# Shaping a nanobody against ClpS

The target is the ATP-dependent Clp protease adapter protein ClpS, from Actinomycetes.

Target sequence: MTQPTSSPAPSEEQTSAPSWRTVVHDDPINLMSYVAWVFESYFGFDAMTANRLMMEVHTRGRAVVSSGSREAMETDVQAMHTYGLLATIEGDS

Starting nanobody, numbered sequentially along the chain: QLQLVESGGGLVQAGGSMRLSCAASRNLGNALMGWHRQAPGKQRELVAKITAKRISYADSVKGRFTISRDNTKNTVYLQMNSLKVEDTAVYYCAALEVLEMQRYWGQGTQVTVSS

Nothing here comes from an assay: all structures and effects on binding are a model's predictions.

## The CDR2 edge

What does p.Arg54Gly do to the starting design, the initial parent?

Prediction: The candidate ranks worse, so the parent stays. The binder's Arg54 hydrogen-bonds to the backbone of target Phe43 and lies against Gly44 and Phe45. Glycine, with no side chain, keeps no steady contact, and new contacts in CDR3 apparently do not compensate.

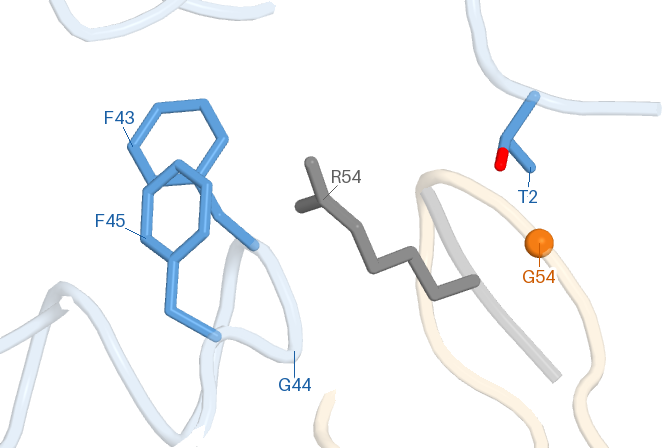
p.Arg54Gly beside target Phe43, Gly44 and Phe45, with the old side chain gray, the new residue orange and the target blue. The close-ups each come from a single predicted structure, whose polar contacts are dashed; the text counts only contacts that most of the models share.

## CDR3 and the target's aromatic patch

How does p.Gln102Arg compare with the parent?

Prediction: It ranks about the same and is not kept. Glutamine and arginine both only graze target Trp37, so the added charge seems to find no partner.

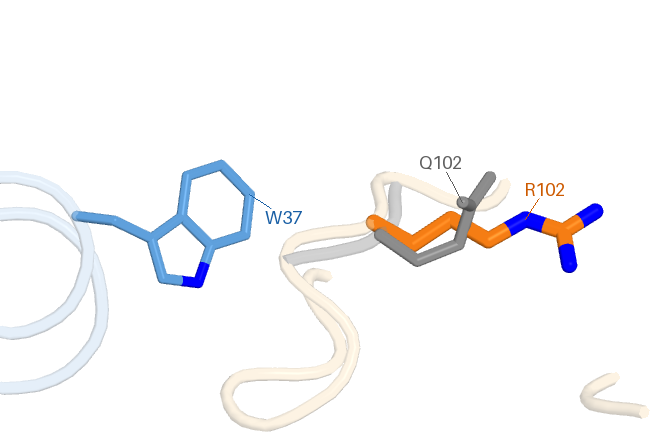
p.Gln102Arg near target Trp37.

What follows from p.Met101Leu?

Prediction: This replacement is expected to reduce affinity sharply, and methionine stays. Both side chains rest on target Tyr34 and Trp37, but with leucine the binder loses the hydrogen bonds from its Leu32 backbone to target Ser41 and its Val98 backbone to Trp37. Leucine's forked end may fit here only by shifting its neighbours.

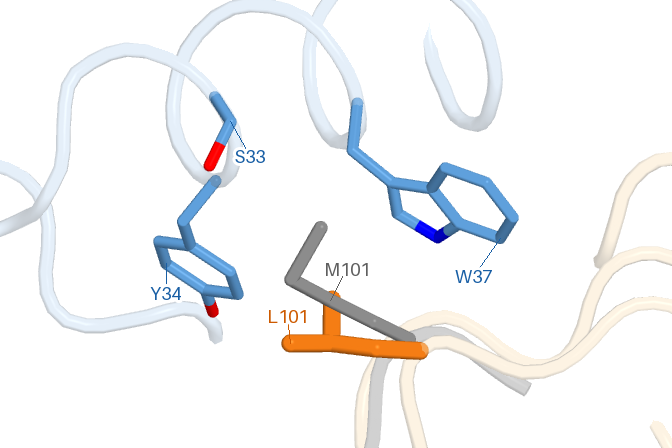
p.Met101Leu with target Ser33, Tyr34 and Trp37.

How does p.Leu99Phe fare?

Prediction: Superior by the score, this candidate becomes the parent. Like leucine, phenylalanine lies against target Tyr83, and its flat ring may suit that aromatic partner better. Nearby, the backbone of binder Glu97 gains a hydrogen bond to target Trp37, and binder Val98 reaches target Tyr34.

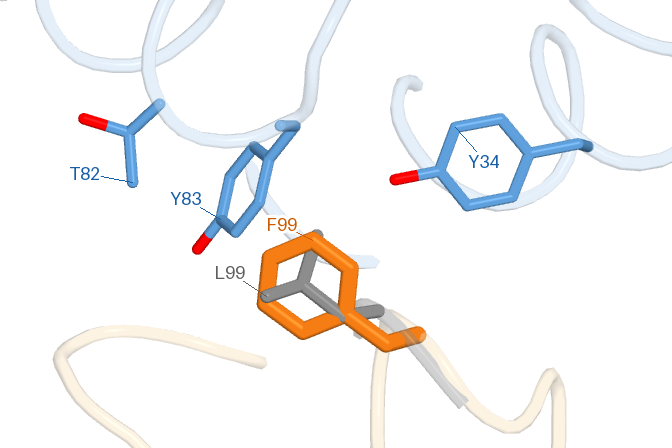
p.Leu99Phe with target Tyr34, Thr82 and Tyr83.

## The CDR2 salt bridge and the CDR3 flank

What happens with p.Lys53Arg, which keeps the positive charge?

Prediction: It ranks worse and is dropped. The binder's lysine runs along target Tyr42 and Phe43 and forms a salt bridge with Asp76. Arginine keeps the bridge but loses the packing, which suggests that shape matters alongside charge.

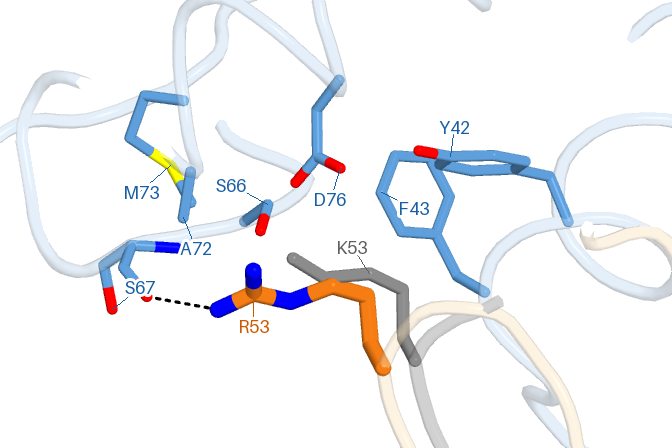
p.Lys53Arg with target Tyr42, Phe43 and Asp76.

Does p.Gln102Val make a difference?

Prediction: Affinity is expected to stay about level, and the parent is retained. Valine, like glutamine, scarcely meets target Trp37. With polar, charged and nonpolar residues faring alike, this binder position appears peripheral.

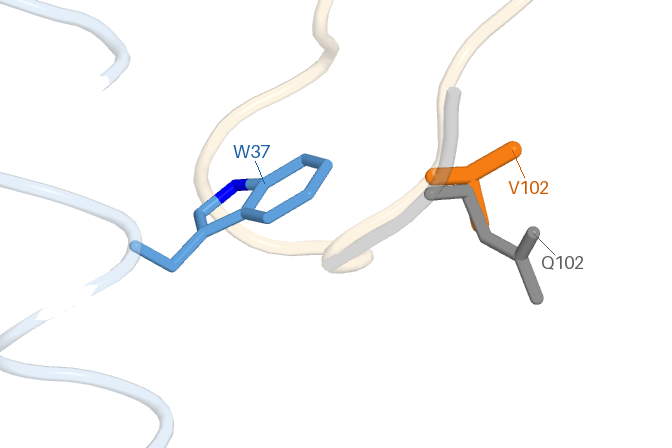
p.Gln102Val near target Trp37.

Where does p.Lys53Leu rank?

Prediction: It ranks far worse, so lysine remains. Leucine cannot form the salt bridge to target Asp76, and it also loses the packing against Tyr42 and Phe43, merely brushing Ser66 and Asp76. Giving up both interactions plausibly explains why it falls further than arginine.

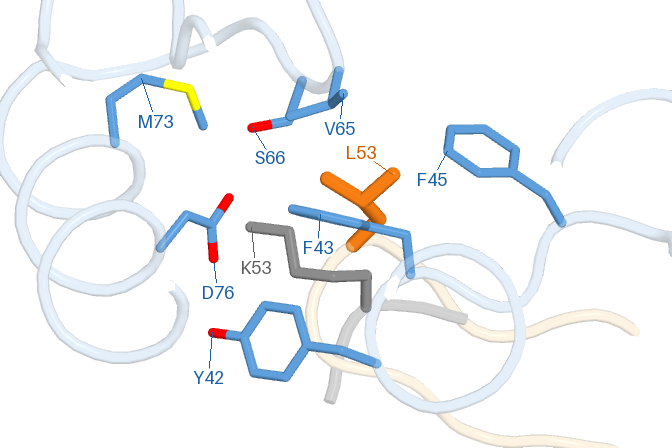
p.Lys53Leu with target Tyr42, Phe43, Ser66 and Asp76.

## Along the target helix and its end

What is the effect of p.Thr51Ser?

Prediction: It is expected to enhance affinity and joins p.Leu99Phe in the parent. The binder's threonine hydrogen-bonds to the backbone of target Tyr42 and leans on Phe43 and Gly44. Serine hydrogen-bonds to the backbone of each. Removing the methyl group probably lets the hydroxyl settle closer to the helix end, where backbone groups lack their usual helical partners.

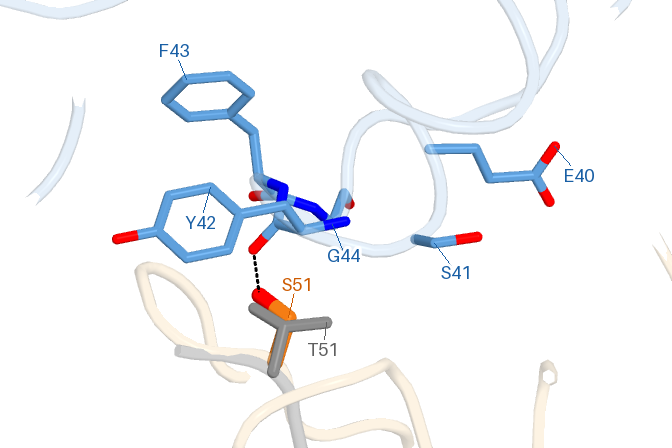
p.Thr51Ser with target Tyr42, Phe43 and Gly44.

How does the design respond to p.Val98Leu?

Prediction: The candidate is inferior by the score and is set aside. Leucine preserves valine's backbone hydrogen bond to target Trp37 and its contact with Tyr83, while also touching Tyr34, Val38 and Ser41. The contacts do not explain the decline.

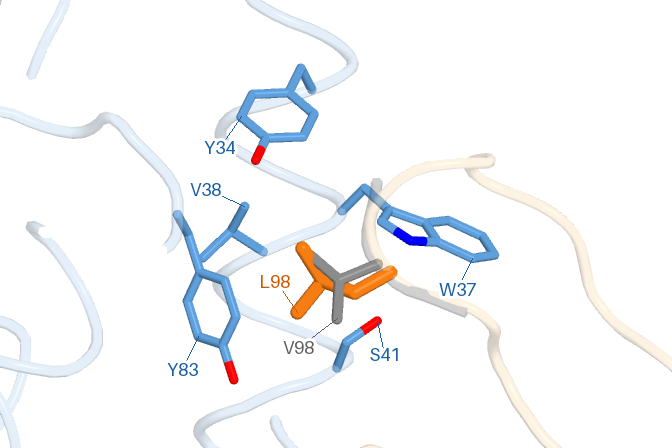
p.Val98Leu with target Tyr34, Trp37, Val38, Ser41 and Tyr83.

What does p.Lys53Arg do now that the parent carries Ser51?

Prediction: Again it ranks worse, and lysine stays. Arginine holds the salt bridge to target Asp76, touches Phe43 and adds a hydrogen bond to the Ala72 backbone. However, target Tyr42 loses both the packing from this position and its hydrogen bond with binder Ser51. Arginine's broad tip seems less suited to this site in either parent.

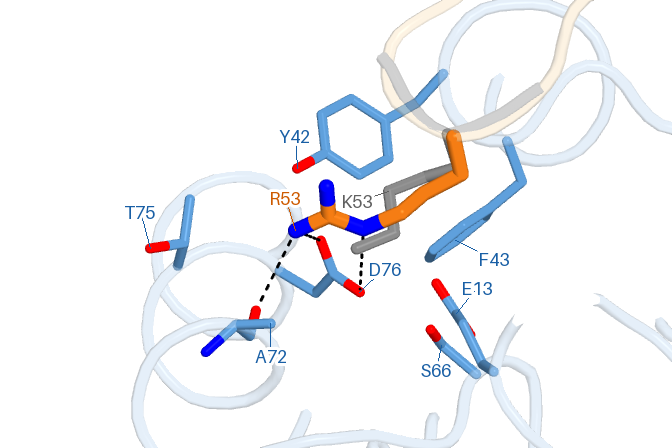
p.Lys53Arg with target Tyr42, Phe43, Ala72 and Asp76.

And what of p.Lys53Asn?

Prediction: Far inferior by the score, it is not adopted. The short, neutral amide hydrogen-bonds to target Asp76 but provides neither lysine's salt bridge nor its packing. Binder Ser51 and Arg54 also lose hydrogen bonds to the backbone of target Gly44 and Phe43, respectively. Polarity alone appears to be no substitute for charge and reach.

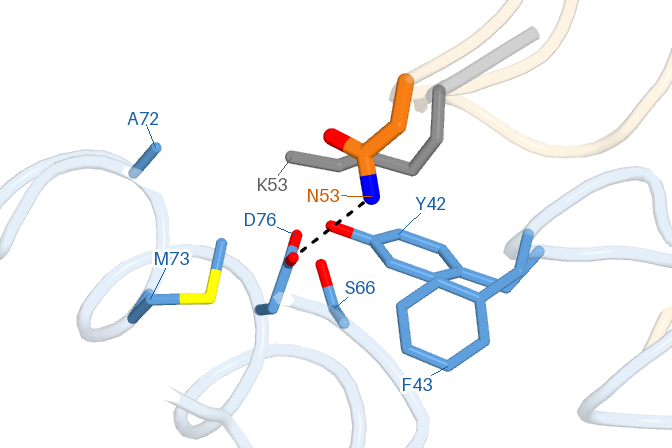
p.Lys53Asn with target Tyr42, Phe43 and Asp76.

How does p.Ser51Asn compare?

Prediction: It is expected to reduce affinity greatly, so serine is kept. Asparagine bonds to the backbone of target Tyr42 but not to Phe43 or Gly44. Backbone hydrogen bonds from binder Leu32 to target Ser41 and from binder Ala52 to target Tyr42 also disappear. Taken with threonine and serine, this suggests a tight site where extra bulk pushes the chains apart.

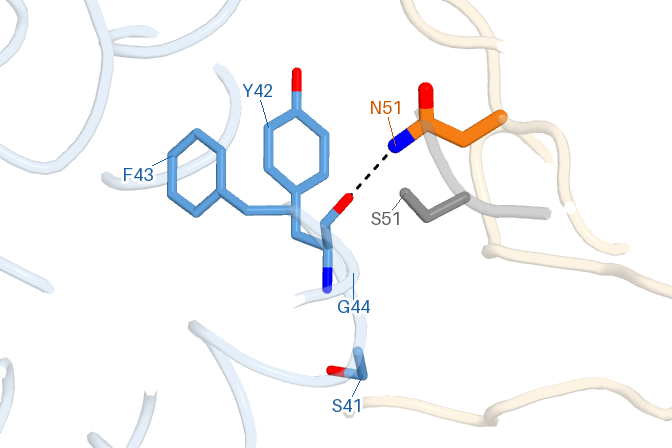
p.Ser51Asn with target Ser41, Tyr42, Phe43 and Gly44.

## CDR1 and CDR3 around target Trp37 and Ser41

What comes of p.Leu32Phe in CDR1?

Prediction: The candidate ranks far worse, leaving the parent unchanged. Phenylalanine keeps leucine's packing and backbone hydrogen bond with target Ser41, so its own contacts offer no explanation. The larger ring may disturb its surroundings, since binder Ser51 loses its bond to target Tyr42 and binder Leu96 no longer rests on target Glu40.

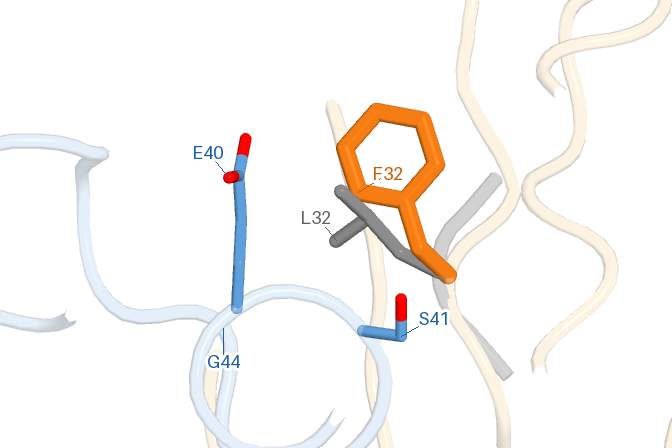
p.Leu32Phe with target Glu40, Ser41 and Gly44.

How does p.Glu97Trp fare in CDR3?

Prediction: This replacement is expected to reduce affinity and is not carried forward. Binder Glu97 hydrogen-bonds to target Trp37 through its backbone, whereas tryptophan makes only glancing contact. The bulky ring may alter the loop's conformation, which is one way a side chain can cost a backbone bond.

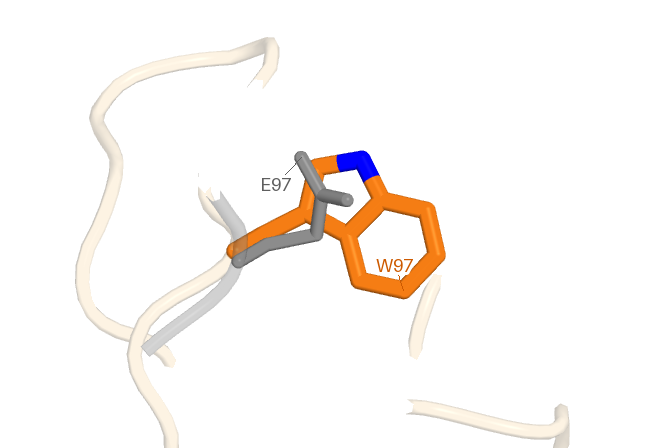
p.Glu97Trp, with no target residue close enough to be drawn.

What does p.Leu96Asn do?

Prediction: It ranks better and becomes the parent. The binder's leucine sits against target Trp37, Glu40 and Ser41. Asparagine stays on Trp37 and trades the remaining packing for a hydrogen bond to Ser41. An amide probably matches this partly polar surface better than a hydrocarbon of similar size.

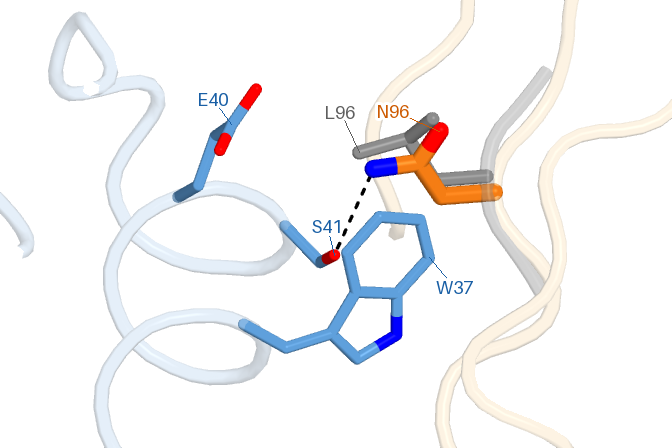
p.Leu96Asn with target Trp37, Glu40 and Ser41.

Where does p.Met101Thr stand against this parent?

Prediction: The two are about equal by the score, and methionine is retained. Threonine gives up the contact with target Ser33 but still meets Tyr34 and Trp37. Methionine's length therefore seems dispensable here. Leucine's poor showing may reflect its particular shape or the different parent.

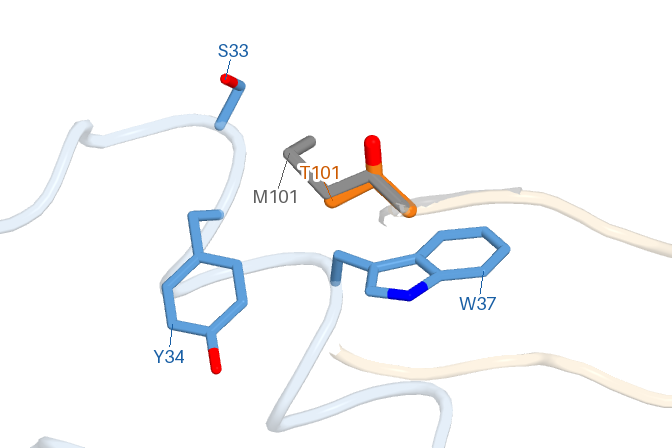
p.Met101Thr with target Ser33, Tyr34 and Trp37.

## The whole interface

The best design carries p.Thr51Ser + p.Leu96Asn + p.Leu99Phe. It ranks far better than the starting nanobody, and its interface is predicted with confidence.

Final sequence: QLQLVESGGGLVQAGGSMRLSCAASRNLGNALMGWHRQAPGKQRELVAKISAKRISYADSVKGRFTISRDNTKNTVYLQMNSLKVEDTAVYYCAANEVFEMQRYWGQGTQVTVSS

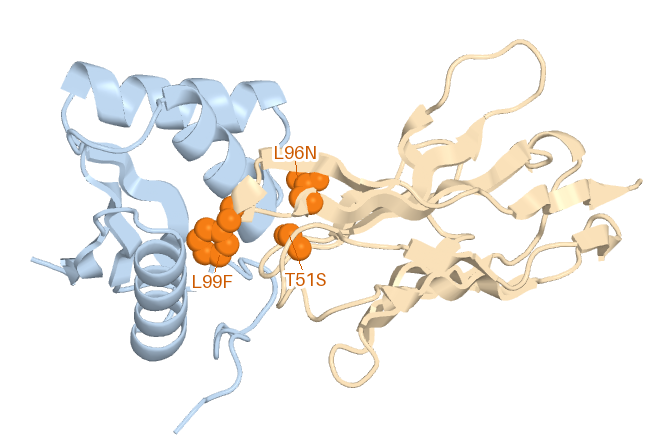
The final complex, with the target pale blue, the binder pale orange and the side chains that differ from the start as orange spheres.

Around the target's helix end, the predictions favor a close backbone fit. Binder Leu32 and Ala52 pair with the backbones of target Ser41 and Tyr42, while a small hydroxyl side chain at binder position 51 bonds along Tyr42 to Gly44. Binder position 53 does best with lysine, which combines a slender stem for the aromatic rings with a charge for target Asp76. Binder Arg54 covers the adjoining loop.

In CDR3, they favor an amide at position 96 facing target Ser41, and a compact valine at 98 and an aromatic ring at 99 against target Tyr83. The backbones of binder Glu97 and Val98 bond to target Trp37, and binder Arg103, never varied, pairs with target Glu40. Binder position 101 accepts methionine or threonine, and 102 is indifferent to the replacements tried.

The predictions argue against extra bulk at binder positions 32, 51, 97 and 98, leucine at 101, glycine at 54 and loss of the charge at 53. Touching more of the target is not enough: the favored replacements are modest ones that keep the existing hydrogen bonds and add to them.